# Designing a nanobody against RusA

The target was crossover junction endodeoxyribonuclease RusA.

Target sequence: MRPTVRLQLPYPPSVNSYWRANGHRRFISKEGVAFTKEVDLIVKQSGAKSFGENRVAISVMIHPRSKRKFDLDNTLKAILDALMKAGMYNDDSQIDYIEIARGEAVPKGAAVIHLYDFIGEEHGSTK

Starting nanobody, numbered sequentially along the chain: QVQLVESGGGLVQPGRSLRLSCAASGYDLKNYVVAWYRQAPGKQRELVASIFIFGGTRYADSVKGRFTISRDNGKNTVYLQMNSLKPEDTAVYYCNVNQGGYWGQGTQVTVSS

This is the structural model for those sequences.
Amino acid sequence: MRPTVRLQLPYPPSVNSYWRANGHRRFISKEGVAFTKEVDLIVKQSGAKSFGENRVAISVMIHPRSKRKFDLDNTLKAILDALMKAGMYNDDSQIDYIEIARGEAVPKGAAVIHLYDFIGEEHGSTK
Amino acid sequence: QVQLVESGGGLVQPGRSLRLSCAASGYDLKNYVVAWYRQAPGKQRELVASIFIFGGTRYADSVKGRFTISRDNGKNTVYLQMNSLKPEDTAVYYCNVNQGGYWGQGTQVTVSS
């Protein structure tokens, strides 16, 4: 198994803010592009290695901007897409397990993620 | 590398219980997925149970409802509570983390009358 990658990301745009439509085609909004670029920089600075084609699991702690209620799953798509575009994995279909939880509110919000191999056919050794 | 020590194995009769422990040095286990594996003679090592970073758990079908994985943050230890043990649970049990490394010696569990 590869080591767990821990990253602190900025608060993600909602699923409704991440994608825009132009006719029947979708593209990333201005907010989505900004988030994706920031995630890419964080990944690059971390020195984290890509999981390649491995089966992957992710744990996501969302720290909201305030104690006001929000839909936890609305944050997930932007995170998964940005991590893919940053090269952590090749396709979001590699993700076999997701856990997501609400953390304490912090100024400007944050998303703390752990990315790791989904336990499968490996015998627990590092290649 | 992580040093993991498995303990709590033994010889027990069918229907009895054992609690295995996985203690770590050099790591804070709460930051890792911890899994129990087992290997019977002549068989491949198989995943038994996992505890994920936020406490989610996953079990092999053969042990669901009988085994419970848990974590004690204060002791930096992960447990496998094995209830209603059967002869087919006989194996060497190993814990490992998703950081890689070599497999230790494990702890032997033998279920026999």
């Amino acid at each position: 198994m590869r080591p767990t990658v821990r990253l602190q990301l900025p608060y993600p745009p909602s699923v409704n803010s991440y994608w825009r439509a132009n006719g029947h085609r979708r593209f990333i909004s201005k907010e989505g592009v900004a988030f994706t670029k920031e995630v890419d920089l964080i990944v690059k600075q971390s020195g984290a290695k890509s999981f390649g084609e491995n089966r992957v699991a992710i744990s996501v702690m969302i720290h909201p901007r305030s104690k006001r209620k929000f839909d936890l799953d609305n944050t997930l798509k932007a995170i998964l897409d940005a991590l893919m575009k940053a090269g952590m994995y090749n396709d979001d279909s590699q993700i076999d397990y997701i856990e997501i939880a609400r953390g304490e509110a912090v100024p400007k919000g944050a998303a703390v993620i752990h990315l790791y191999d989904f336990i499968g056919e490996e015998h627990g050794s590092t290649k | 590398q992580v040093q993991l020590v498995e303990s709590g194995g033994g010889l027990v009769q069918p229907g009895r219980s054992l609690r295995l422990s996985c203690a770590a040095s050099g790591y804070d286990l709460k930051n890792y997925v911890v899994a129990w594996y087992r290997q019977a003679p002549g068989k491949q090592r198989e995943l038994v149970a996992s505890i994920f970073i936020f406490g989610g758990t996953r079990y092999a079908d053969s042990v669901k409802g009988r085994f419970t994985i848990s974590r004690d943050n204060g002791k930096n230890t992960v447990y496998l509570q094995m209830n209603s043990l059967k002869p087919e649970d006989t194996a060497v049990y190993y814990c490992n983390v998703n950081q890689g490394g070599y497999w230790g010696q494990g702890t032997q569990v033998t279920v026999s009358s």

All structures and binding outcomes here were computed, not measured.

## Step 1: F52->Q + G55->E

In the binder's CDR2, F52 rested against target Y97 and Y116, while G55 grazed target E99. The predicted effect of replacing both was a looser hold. No reliable pose emerged, so the starting design remained the incumbent. Lost aromatic packing or a new negative charge near E99 could have been responsible.

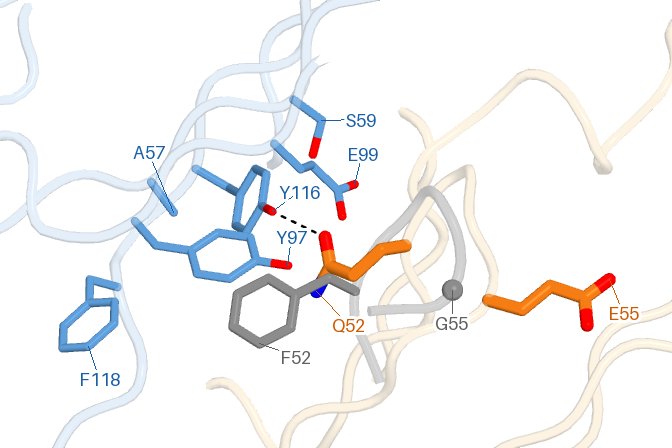
F52->Q + G55->E near target Y97, E99 and Y116, with old side chains gray, new ones orange and target residues blue. The close-ups each come from a single predicted structure, whose polar contacts are dashed; the text goes by what most predictions agree on, which may be fewer bonds.

## Step 2: G56->E + G100->L

Binder G56 lightly touched target Y97 and E99, and G100 in CDR3 brushed target M1. The pair hurt predicted binding and left the pose uncertain. Either glycine may have offered clearance or flexibility that its replacement lacked.

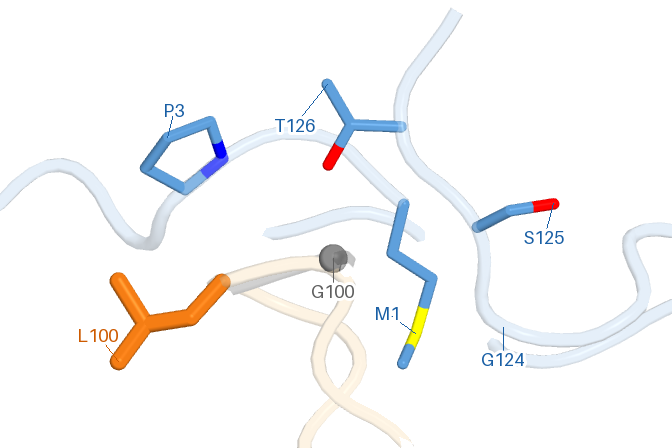
G100->L laid onto the earlier pose, near target M1 and P3.

## Step 3: G101->F

G101, in the binder's CDR3, had no consistent target contact. When introduced here, phenylalanine impaired modelled binding. Without a dependable pose, the contacts could not explain why.

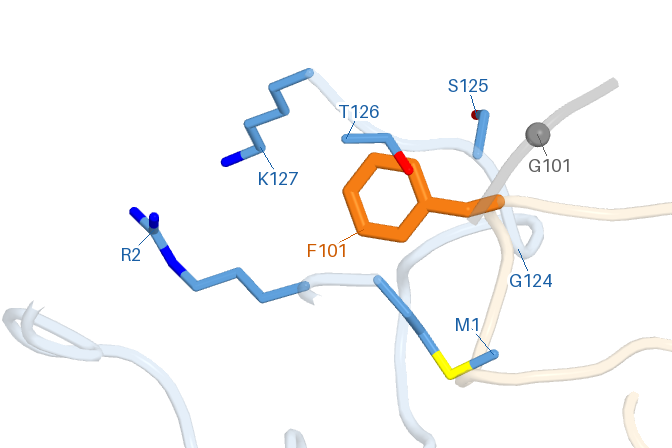
G101->F laid onto the earlier pose, near target M1, R2 and G124 to K127.

## Step 4: N98->D + G101->Q

Binder N98 lay against target M1 and hydrogen-bonded to T4, while G101 had no steady partner. With both substituted, the predicted hold was far tighter, and this variant became the incumbent.

The pose shifted. D98 packed against target P3 and hydrogen-bonded to both the backbone and side chain of T4. Q101 bonded to the backbone of target M1 and leaned on R2 and P3. Elsewhere, binder I53 reached target S59, and binder Q99 bonded to the backbone of target D117. The two polar residues probably anchored CDR3 to the target's N-terminus, though neither could be credited alone.

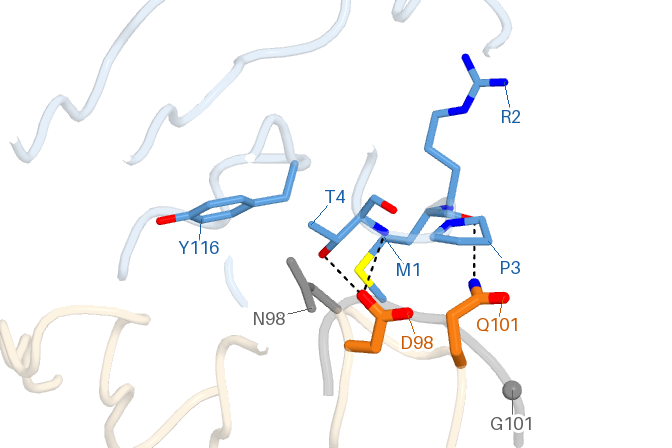
N98->D + G101->Q beside target M1 to T4.

## Step 5: Y32->R + D98->F

Y32 in the binder's CDR1 grazed target T4, the residue that D98 held through hydrogen bonds. These substitutions badly hurt predicted binding, leaving no trustworthy pose. Phenylalanine cannot make aspartate's side-chain hydrogen bonds, a plausible cause, although the arginine may have contributed.

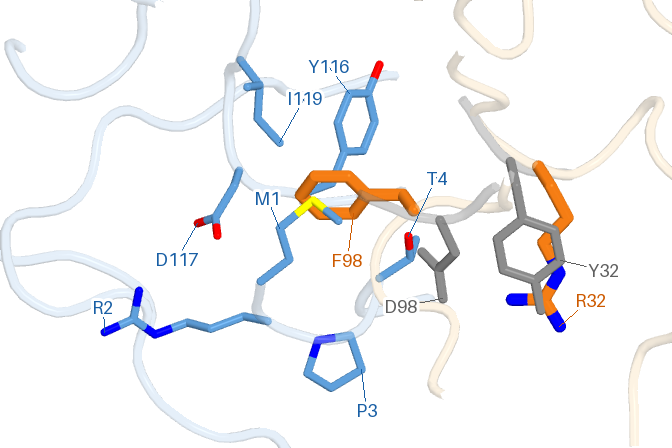
Y32->R + D98->F near target P3, T4 and Y116.

## Step 6: Y32->Q

This time binder Y32, with its faint touch on target T4, changed alone. Glutamine had essentially no effect on modelled binding, and the incumbent stayed. Q32 made no steady contact, while binder W103 gained one with target M1. The ring apparently contributed little in this pose.

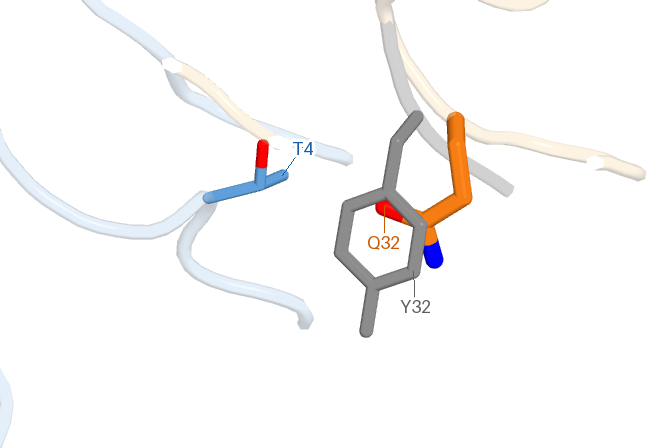
Y32->Q beside target T4.

## Step 7: Y59->I

Binder Y59, in CDR2, only just reached target E121. With isoleucine, the predicted hold was looser. I59 had no consistent partner, and binder Q99 picked up target I119, small differences that did not explain the loss.

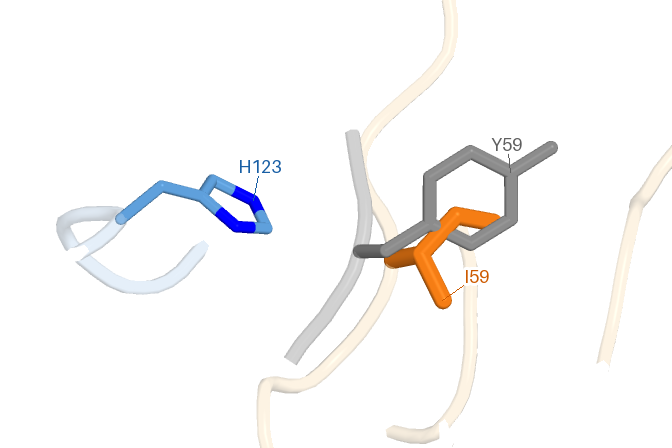
Y59->I near target H123.

## Step 8: I53->P

Binder I53 nestled against target S59, H114 and Y116, and its backbone hydrogen-bonded to target E99. Proline severely hurt predicted binding, and no reliable pose remained. Its ring removes the backbone NH and restricts the chain, so it may have broken that bond or distorted CDR2.

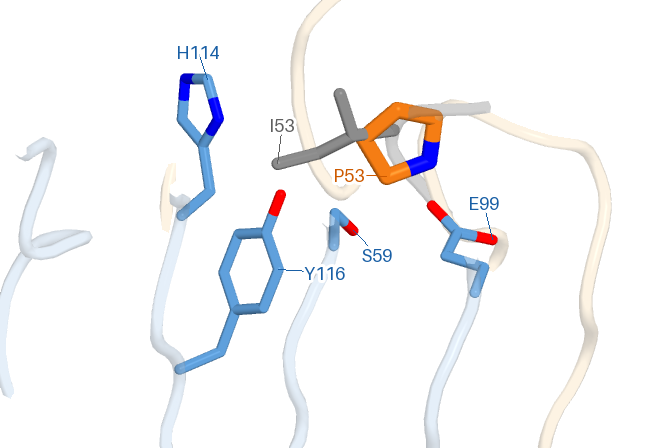
I53->P among target S59, E99, H114 and Y116.

## Step 9: Q101->D

Binder Q101 bonded to the backbone of target M1 and packed against R2 and P3. Placed here, aspartate greatly impaired computed binding and left the pose unresolved. Shorter than glutamine and lacking its amide donor, it probably could not keep those contacts, even with the positive R2 nearby.

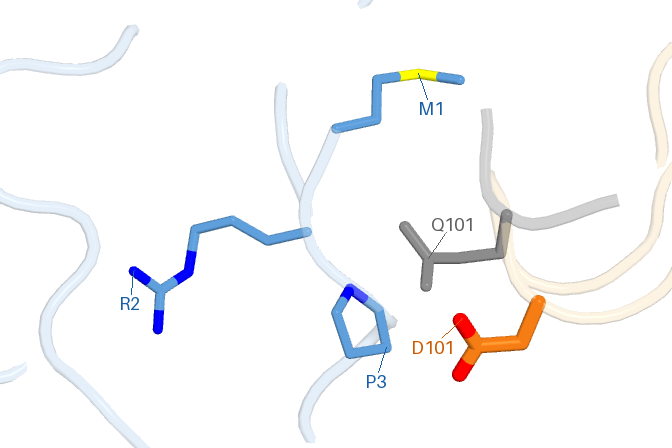
Q101->D beside target M1, R2 and P3.

## Step 10: R58->G + D98->N

Binder R58 rested on target F118, while D98 gripped target P3 and T4. Removing the first side chain and reverting the second made the predicted hold far looser, with no dependable pose. Lost packing, a floppier CDR2 or weaker bonding to T4 could each have mattered.

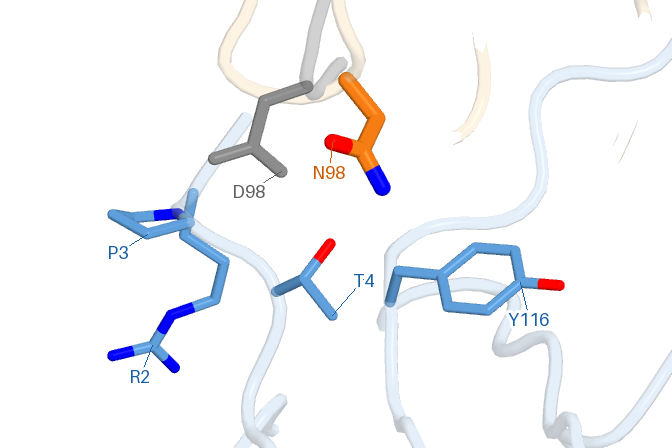
D98->N laid onto the earlier pose, near target P3 and T4.

## Step 11: N31->E + I53->L

N31 in the binder's CDR1 brushed target H114, which I53 also touched along with S59 and Y116. Together, the substitutions helped predicted binding and were carried into the new incumbent.

E31 formed a hydrogen bond to H114, while L53 kept isoleucine's packing partners and its backbone bond to target E99. Glutamate's longer reach offered a plausible explanation, but leucine might also have fitted better.

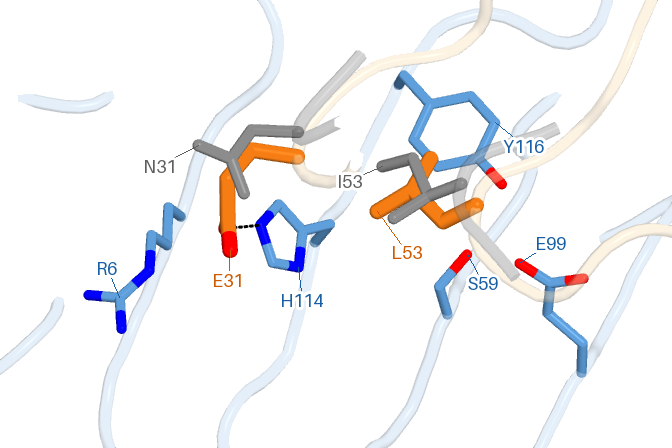
N31->E + I53->L near target R6, S59, E99, H114 and Y116.

## Step 12: D98->Y + Q101->T

Binder D98 still bonded to target T4, and both it and Q101 touched target P3. When introduced together, tyrosine and threonine sharply impaired modelled binding, and no credible pose emerged. A bulky ring and a short, branched side chain probably fitted the target's N-terminus poorly, though their effects could not be separated.

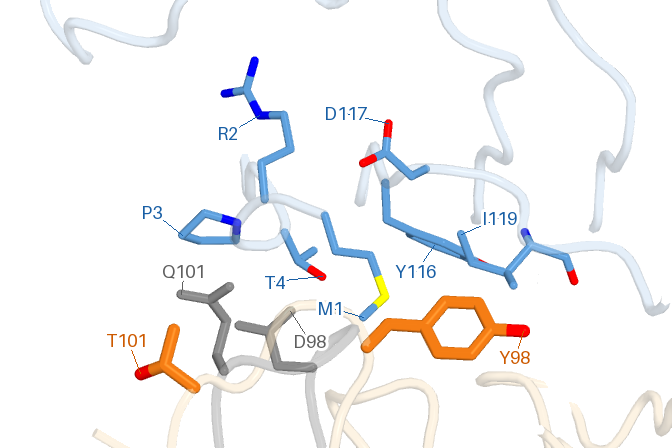
D98->Y + Q101->T laid onto the earlier pose, near target M1 to T4.

## Step 13: V33->K

Binder V33, in CDR1, sat against target Y116. With lysine, the predicted hold was tighter, and this design took over as incumbent.

K33 kept the Y116 contact, hydrogen-bonded to the backbone of target D117 and formed a salt bridge with target E122. As the pose shifted, binder S50 also bonded to E122, binder L47 met target E121, and binder Y32 settled on target T4. Lysine likely suited this spot because its hydrocarbon stem preserved packing while its charged tip reached the target's acidic helix.

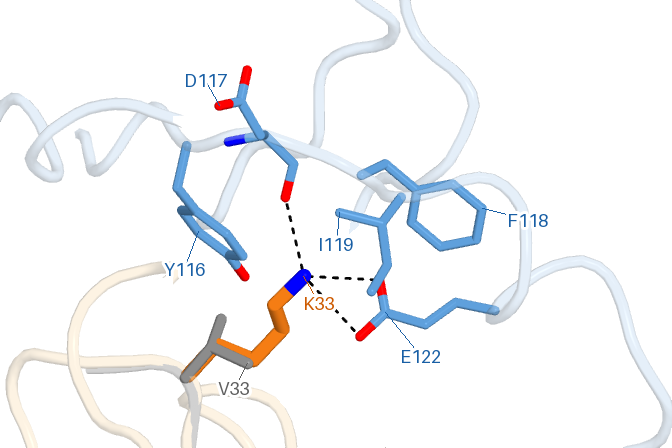
V33->K among target Y116, D117 and E122.

## Step 14: K33->V + F54->L

Binder K33 linked target Y116, D117 and E122, while F54 covered two target strands, at S59 to M61 and E99 to A101. Changing both hurt predicted binding.

V33 merely grazed Y116, and the salt bridge vanished. Binder L47 and S50 lost their helix contacts, and binder D61 came close to the like-charged target E121. L54 kept E99 to A101 but lost the other strand. Losses at either site could have explained the decline.

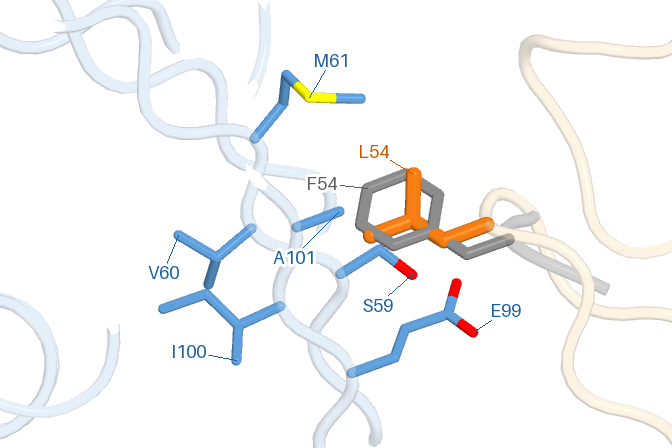
F54->L beside target S59 to M61 and E99 to A101.

## Step 15: F54->L + G56->N

In the incumbent, F54 still spanned both strands, and G56 skimmed target Y97 and E99. This pair greatly impaired computed binding.

L54 kept its backbone bond to target E99 but packed against only E99 and I100. N56 gained a hydrogen bond to target Y97, yet binder S50 and R58 lost packing with target E122, as did binder Q99 with target D117. Leucine again seemed too small for this surface, although it was never tested alone.

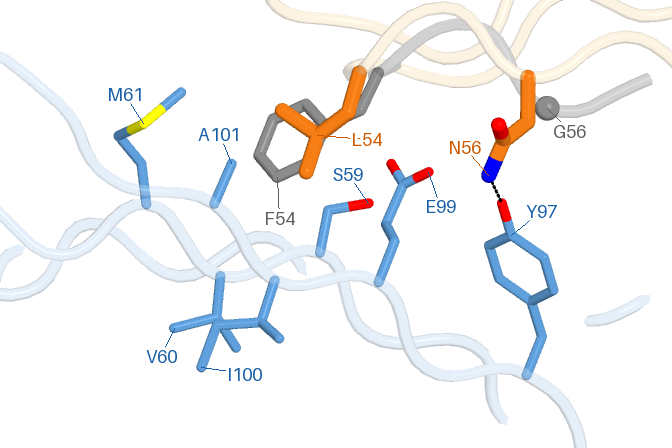
F54->L + G56->N near target S59 to M61, Y97 and E99 to A101.

## Step 16: Y59->W

By now, binder Y59 shared a backbone-to-backbone hydrogen bond with target S125 and rested on K127. With tryptophan, the predicted hold was looser.

W59 bonded instead to the backbones of target E122 and H123 and packed against H123 and G124. Binder K33 lost its bond to target D117, binder Q99 its packing there, and binder K64 its bond to S125. The larger ring probably repositioned the target's tail at the expense of these contacts.

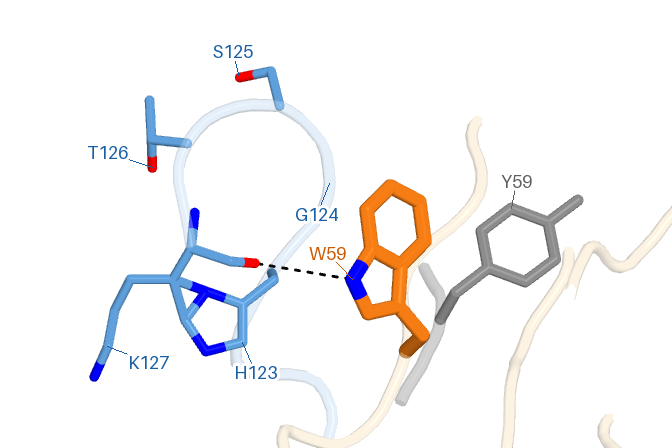
Y59->W beside target H123 to K127.

## The final design

The best design came from step 13 and carried N31->E + V33->K + I53->L + N98->D + G101->Q. It was predicted to bind far better than the start, with a confidently modelled interface.

Final sequence: QVQLVESGGGLVQPGRSLRLSCAASGYDLKEYKVAWYRQAPGKQRELVASIFLFGGTRYADSVKGRFTISRDNGKNTVYLQMNSLKPEDTAVYYCNVDQGQYWGQGTQVTVSS

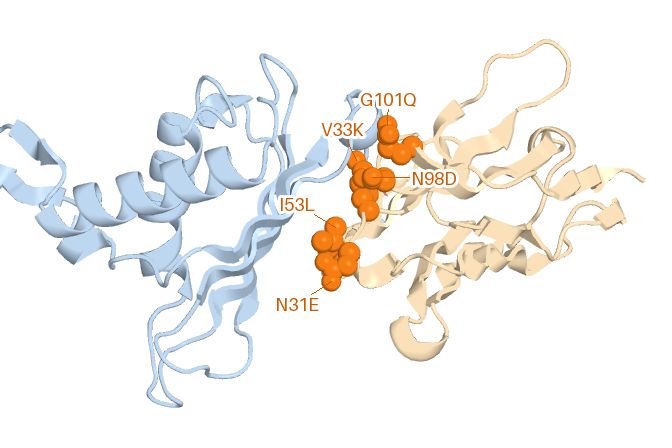
The final complex, with the target pale blue, the binder pale orange and side chains that differ from the start as orange spheres.

## What RusA wants from a binder

The predictions favored a hydrophobic CDR2 against the target's strands. That meant an aromatic F52 against target Y97, Y116 and F118, leucine or isoleucine at binder position 53, and a broad F54 ring spanning two strands. The backbones of the last two bonded to target E99.

Around that core, the models preferred polar side chains with the right reach. Binder D98 and Q101 held the target's N-terminus, binder E31 bonded to target H114 and ultimately formed a salt bridge with R6, and binder K33 joined target D117 and E122. Binder S50, R58, Y59 and K64 engaged the target's C-terminal stretch.

The predictions argued against proline at binder position 53, isoleucine or tryptophan at 59, and aspartate or phenylalanine at 101. Paired substitutions gave more tentative warnings against aromatics at 98, glutamate at 55 or 56 near target E99, and trimming F52, F54 or R58.